A binder for this face of the ParB/Sulfiredoxin domain-containing protein has a mixed chemical problem to solve. It must cover exposed leucine, isoleucine and proline side chains while offering partners to the backbone groups and charged residues among them.

The target sequence is: MRLEKIEVSKIKVGDRVRKDLGDIEGLARSIEDIGLLNPITVWRGGDGTYNLVAGERRLEACKRLGWEEIEAIVLEAGESEP

The starting antibody Fv is: VH: EVQLVESGGGLVQPGGSLRLSCAASGYTFRPSALNWVRQAPGKGLEWVGWIHTRYGEPTYAADFKRRFTFSLDTSKSTAYLQMNSLRAEDTAVYYCAKIVRKPPFISDLKIVWGQGTLVTVSS VL: DIQMTQSPSSLSASVGDRVTITCSASQDVFGILNWYQQKPGKAPKVLIYFAVFLLSGVPSRFSGSGSGTDFTLTISSLQPEDFATYYCQQIEFLPDTFGQGTKVEIK

Modelled complex:
Amino acid sequence: MRLEKIEVSKIKVGDRVRKDLGDIEGLARSIEDIGLLNPITVWRGGDGTYNLVAGERRLEACKRLGWEEIEAIVLEAGESEP
Amino acid sequence: EVQLVESGGGLVQPGGSLRLSCAASGYTFRPSALNWVRQAPGKGLEWVGWIHTRYGEPTYAADFKRRFTFSLDTSKSTAYLQMNSLRAEDTAVYYCAKIVRKPPFISDLKIVWGQGTLVTVSS
Amino acid sequence: DIQMTQSPSSLSASVGDRVTITCSASQDVFGILNWYQQKPGKAPKVLIYFAVFLLSGVPSRFSGSGSGTDFTLTISSLQPEDFATYYCQQIEFLPDTFGQGTKVEIK
């Protein structure tokens, strides 16, 4: 498990049960002011992409801010336990 | 560097009210997430809630939402915790803590805690 | 609310021992977990953020590991100044929640 800055364009968002993410504009405003306090969590893909595990609201808010990179906890494929 | 100093603690009777202050000293007044955390004597840490220091938008843990109110005086770089209808179980040291992160992140995490102020609710 | 359960509640160890403290979350917290040290009469001090990242100025004998629901704080060689209570905290989901604490006593 690593903390990395990753390219937003390489993050795949799978299907989500919840389609309404709530007040993304308010979240983006907060992130612009105080930063992204919690990283998103992703699995590293085998093709140089990433699969979103958690933080869809945060990712969408950062996209609205025009961020090209986002801080993420990157989980490695096949990692089970330390 | 930024420092946080809590004040306003003391002895208060059950049913009473008390206002705690969290004063930021230093330079910049960059907006942040200001958290309140308490610790009863001999017990663990309990999150009370947080406030966005620019917009004044609070979030409370459910147990405190009815009796506790966060507020700000940005001209004094001070946050307040108003506690009403105090009970014996509210006896604790109350801390404020400020967290901010900014891109590019990994080395820019700042976490600042105050020293705490003791509130004793007793007859 | 997410419940954080630490184990053990207390331990005694000798200087130089390897100490391991565990923290178990009631659901996946996606690595968004901090470790704190608190000495009597003092505010908590952050040791590790996001499960594995040592805060600048914290001795390298401290390390964090784990993912999902199970996390570990390790002190590789216990020192006399490491007598304290240790807390985990998840901050992914509101309300933020702490473990109940682990008291480390030096023999």

H: and L: mark the binder's heavy and light chains, and unprefixed residues belong to the target. Numbering is sequential along each chain, with no antibody scheme. Every structure and outcome here is computed, and none comes from an assay. Each variant is made from the running best, initially the starting design.

We begin with H:S32P+H:W50Y. The serine grazes I34, and the tryptophan has no consistent partner. When binding is examined, the prediction is a loss relative to the running best. Proline packs against I34 and H:R30 gains a salt bridge to D33, but H:P31, H:H52 and H:Y55 lose interactions with that aspartate. Proline may reshape its loop unhelpfully.

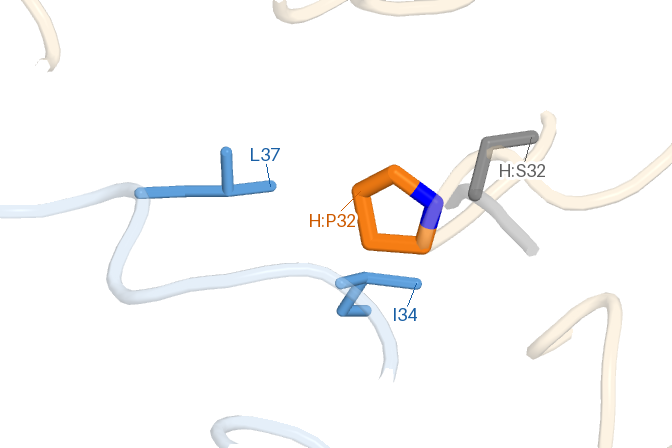
H:S32P is shown near I34 and L37, with the old side chain gray, the new one orange and target residues blue. Here and below, any dashes link polar atoms that lie close in one sampled model; the description keeps to bonds found in a majority of the models.

In L:F50Y+L:V52I, the original phenylalanine lies against L3 and P39, and the valine brushes M1. The modelled association is disfavored relative to the running best. Tyrosine keeps the packing and hydrogen-bonds to the L37 backbone, while isoleucine settles against M1. These added contacts do not explain the loss.

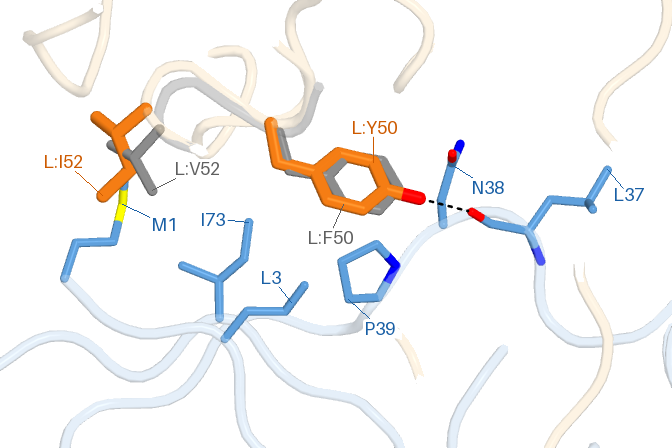
L:F50Y+L:V52I is shown with M1, L3, L37 and P39.

L:A51S+L:F53Q replaces an alanine skimming M1 and a phenylalanine resting on R2 and L3. This variant is predicted to perform on par with the running best, and is not carried forward. Glutamine keeps only L3, while L:V52 now packs against M1. A ring at L:53 seems dispensable in this setting.

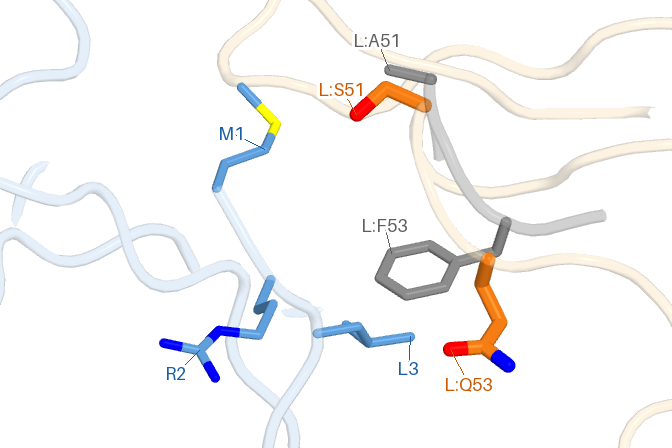
L:A51S+L:F53Q is shown with M1, R2 and L3.

H:R54Y+H:K102P changes an arginine salt-bridged to D33 and a lysine without a lasting contact. With these swaps, the binder's hold is expected to loosen. Tyrosine only grazes D33, proline finds no partner, and H:I106 leaves L3. Losing the charge pair is a plausible cause, although proline may also disturb CDR-H3.

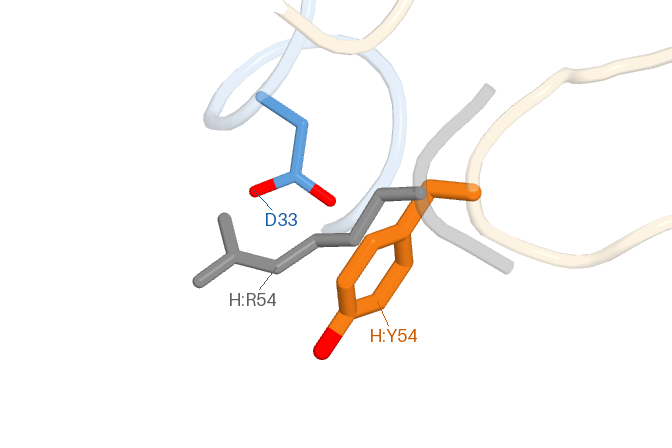
H:R54Y is shown beside D33.

Consider H:F105Y+H:I106P. The phenylalanine brushes E71, while the isoleucine contacts L3 and E71 and hydrogen-bonds to the latter through its backbone. The computed result for binding is a gain, so this becomes the running best. Tyrosine packs against K5, I70 and E71 and hydrogen-bonds to E69. Proline covers L36 through P39 as well as E71. It has no backbone NH to donate, but neighboring H:S107 now hydrogen-bonds to E71. Broader packing probably outweighs the loss of the salt bridge between H:R101 and E71, though neither swap can be credited alone.

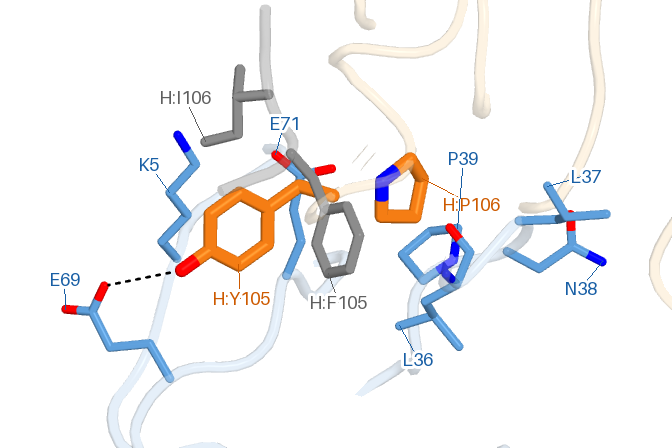
H:F105Y+H:I106P is shown with K5, L36 through P39, E69 and E71, the old binder overlaid on the new pose.

L:I32T+L:E92D alters an isoleucine lying on N38 and P39 and a glutamate paired with R58. Association is predicted to be strongly disfavored relative to the running best. No reliable bound arrangement emerges, so new contacts cannot be read. Threonine offers less nonpolar surface, and aspartate may be too short to reach R58.

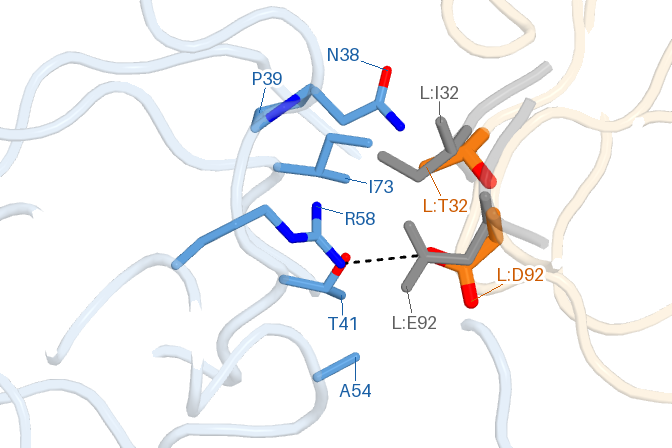
L:I32T+L:E92D is shown with N38, P39 and R58.

In H:A33I+H:Y55T, the old alanine lightly touches I34 and L37, and the tyrosine by now only grazes D33. This variant performs better than the running best in the prediction, and both swaps are kept. Isoleucine packs against I34, while threonine has no stable contact. The larger aliphatic side chain plausibly fills space beside the target helix, though removing the tyrosine may also contribute.

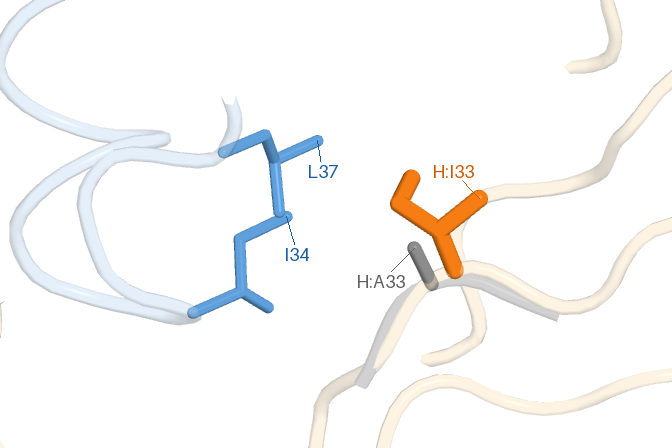
H:A33I is shown with I34 and L37.

H:I111D+L:G31F replaces an isoleucine with no regular target partner and a glycine just touching I73. With both present, the modelled hold loosens greatly. Phenylalanine reaches M1, T41, I73 and L75, and aspartate remains unengaged. The binder shifts, and H:P104 loses its packing with W67 and its backbone hydrogen bond to L36. The ring may win its contacts by displacing the binder.

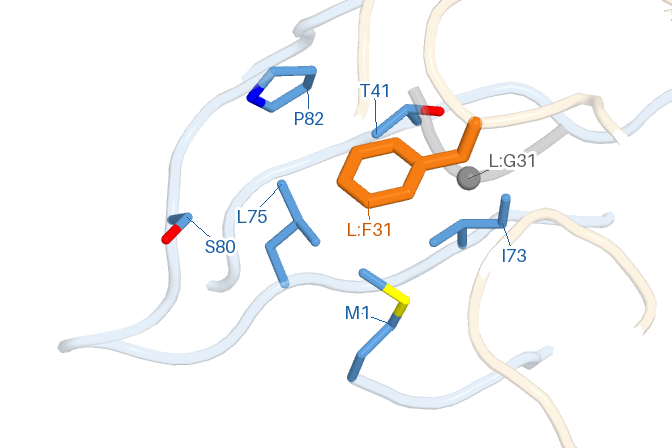
L:G31F is shown with M1, T41, I73, L75, S80 and P82.

L:G31F+L:I91V changes the same glycine near I73, along with an isoleucine that packs against N38 and bonds to it through the backbone. Predicted binding shows a large loss relative to the running best. The ring finds the same partners, and valine keeps only the hydrogen bond. H:P106 loses L37 and N38, and L:F30 loses its bond to T41, suggesting a poorer fit around the central loop.

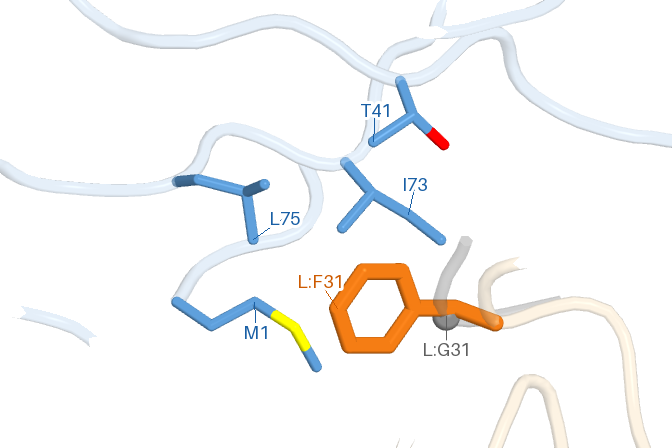
L:G31F is shown against M1, T41, I73 and L75.

In H:H52S+L:F30G, the histidine rests on I34, while the phenylalanine covers T41, V53 and A54 and makes a backbone hydrogen bond to T41. The computed association is heavily disfavored relative to the running best. Serine bonds to D33, but glycine holds nothing, and the binder moves, separating H:P104 and H:P106 from L36. The ring probably serves as an anchor, though its effect is not isolated.

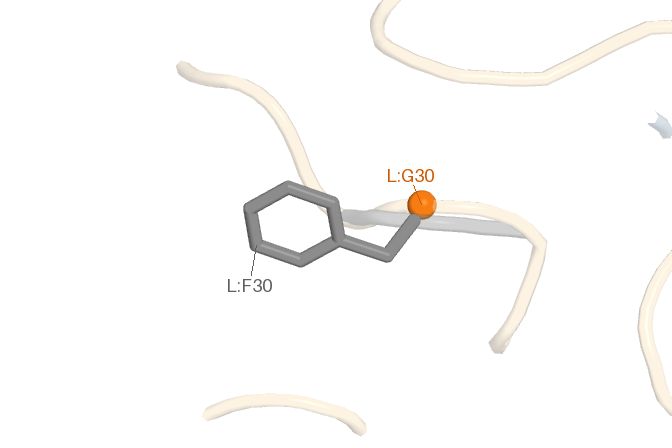
L:F30G is shown with the old binder overlaid on the new pose and no target residue near enough to draw.

H:D108N+L:G31F swaps an aspartate lacking a steady partner and, again, the glycine beside I73. This variant is predicted to perform far worse than the running best. Asparagine stays unengaged, the ring takes up its familiar contacts, and the shifted binder loses interactions with L36 and W67. Three large losses with different companion swaps make L:G31F the likely culprit.

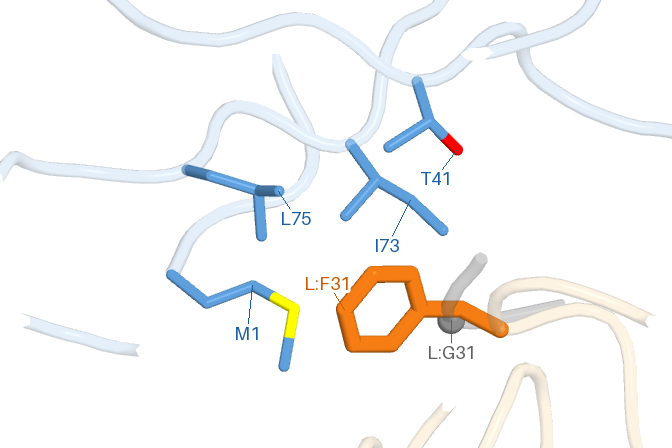
L:G31F is shown among M1, T41, I73 and L75.

H:R101G+H:P106V changes an arginine that now only brushes I34 and the proline spanning L36 through P39 and E71. Given these swaps, the hold is expected to loosen. Glycine makes no lasting contact, and valine gains a backbone bond to E71 but gives up N38. The H:P104 bond to L36 also disappears, as does L:F50 packing with L3. Proline's constrained ring may help shape CDR-H3 for this surface.

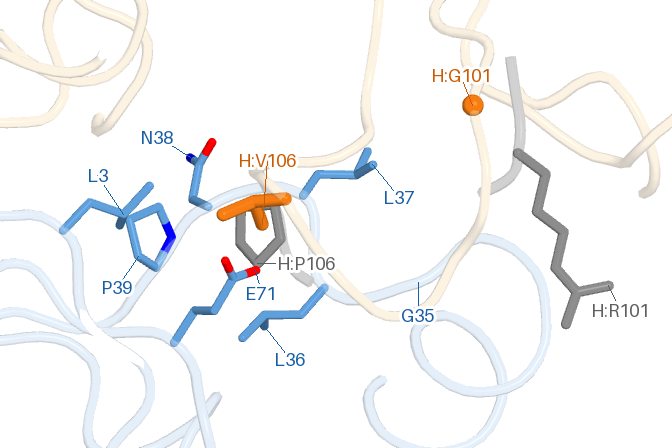
H:R101G+H:P106V is shown with L3, G35 through P39 and E71.

L:I91W+L:E92D replaces the isoleucine on N38 and the glutamate bridging to R58. For binding, the prediction is a large loss relative to the running best. The binder cannot be placed with confidence. Tryptophan may crowd N38, and because both variants carrying L:E92D end this way, the shorter acid is also suspect.

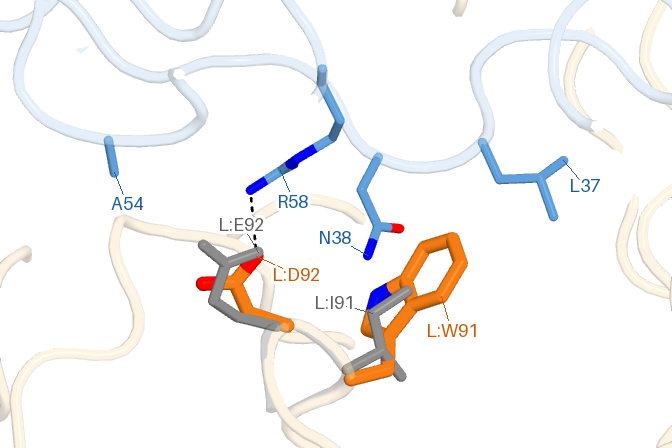
L:I91W+L:E92D is shown with L37, N38, A54 and R58.

In H:R101G+H:P103G, the arginine skims I34 and the proline has no persistent contact. The modelled association is favored over the running best, and this variant takes its place. Neither glycine engages the target, so contacts do not explain the gain, though added flexibility might relieve loop strain. The result also points to H:P106V as the likelier cause of the earlier loss with H:R101G.

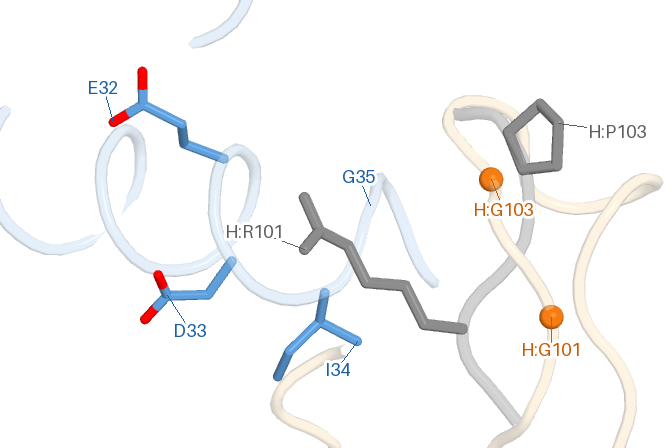
H:R101G+H:P103G is shown with E32, D33, I34 and G35.

H:Y105F+H:L109R alters a tyrosine now lying against K5, W67 and E71 and a leucine covering G35 and L37. By prediction, this variant performs worse than the running best. Phenylalanine trades W67 for L3 and E4, and arginine replaces the leucine's packing with a hydrogen bond to the L37 backbone. The hydroxyl may help position the ring, or a charge may suit this nonpolar spot poorly.

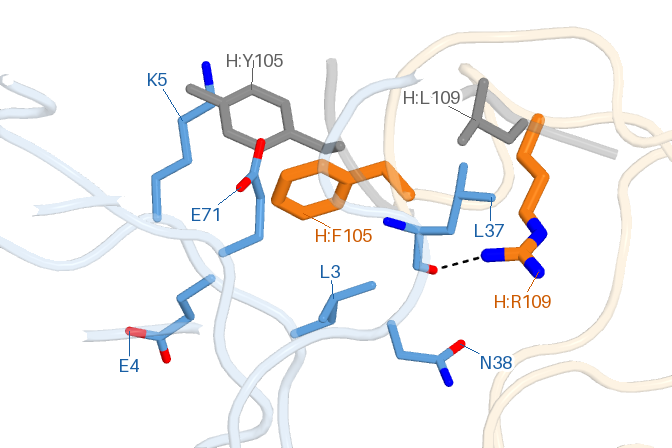
H:Y105F+H:L109R is shown with L3, E4, K5, L37 and E71, the old binder overlaid on the new pose.

H:I99P+H:P106D replaces an isoleucine touching L37 and the proline on L36 through P39 and E71. With this pair, the predicted hold loosens sharply. The new proline retains L37, but aspartate finds no stable partner, and H:P104 loses L36 and W67. A carboxylate is probably costly to bury among leucines and near acidic E71, although H:I99P may also distort the loop.

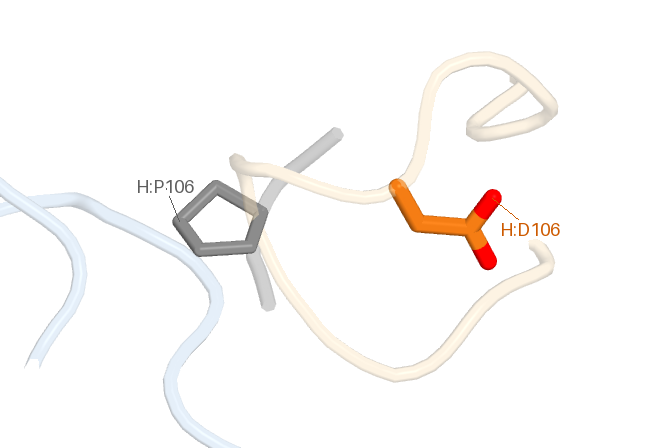
H:P106D is shown with the old binder overlaid on the new pose and no target residue within drawing range.

H:P106R+L:I32R changes that same proline and the light-chain isoleucine, both of which contact N38 and P39. The computed association is strongly disfavored relative to the running best. There is no trustworthy pose to inspect. Two long, charged side chains probably cannot fit where compact nonpolar ones meet the target loop.

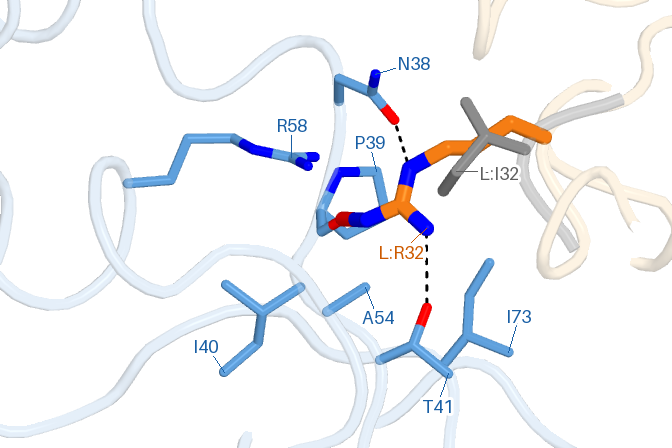
L:I32R is shown with N38, P39, T41, R58 and I73.

The best design overall carries H:A33I+H:Y55T+H:R101G+H:P103G+H:F105Y+H:I106P, with the light chain unchanged. It is predicted to bind far better than the start, and its interface is modelled with confidence.

Its sequence is: VH: EVQLVESGGGLVQPGGSLRLSCAASGYTFRPSILNWVRQAPGKGLEWVGWIHTRTGEPTYAADFKRRFTFSLDTSKSTAYLQMNSLRAEDTAVYYCAKIVGKGPYPSDLKIVWGQGTLVTVSS VL: DIQMTQSPSSLSASVGDRVTITCSASQDVFGILNWYQQKPGKAPKVLIYFAVFLLSGVPSRFSGSGSGTDFTLTISSLQPEDFATYYCQQIEFLPDTFGQGTKVEIK

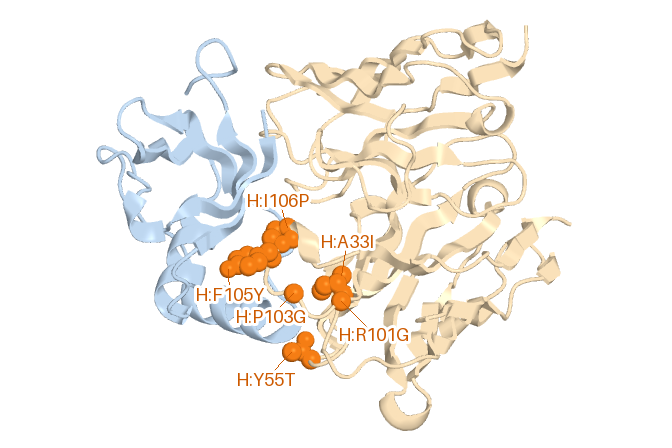
The final complex is shown with the target pale blue, the binder pale orange and side chains that differ from the start as orange spheres.

The predictions favor a binder that surrounds the target's L36 to P39 loop with nonpolar side chains: proline at H:106, leucine at H:109, isoleucines at H:99, L:32 and L:91, and phenylalanine at L:50. Around this core, the favored design places H:I33 against I34, H:Y105 against K5, W67 and E71, and the L:F30 ring over T41, V53 and A54. Polar partners complete the fit, with H:R54 pairing with D33, L:E92 with R58, H:S107 with E71, and the H:P104 backbone with L36. Glycines at H:101 and H:103 are favored together despite making no steady contact.

Since all swaps come in pairs, preferences at single positions remain inferences. The predictions argue against bulk at L:31, charge at H:106, H:109 or L:32, stripping the ring from L:30, and removing or shortening the salt-bridge partners. They also disfavor new contacts at the rim that come at the expense of packing on the central loop.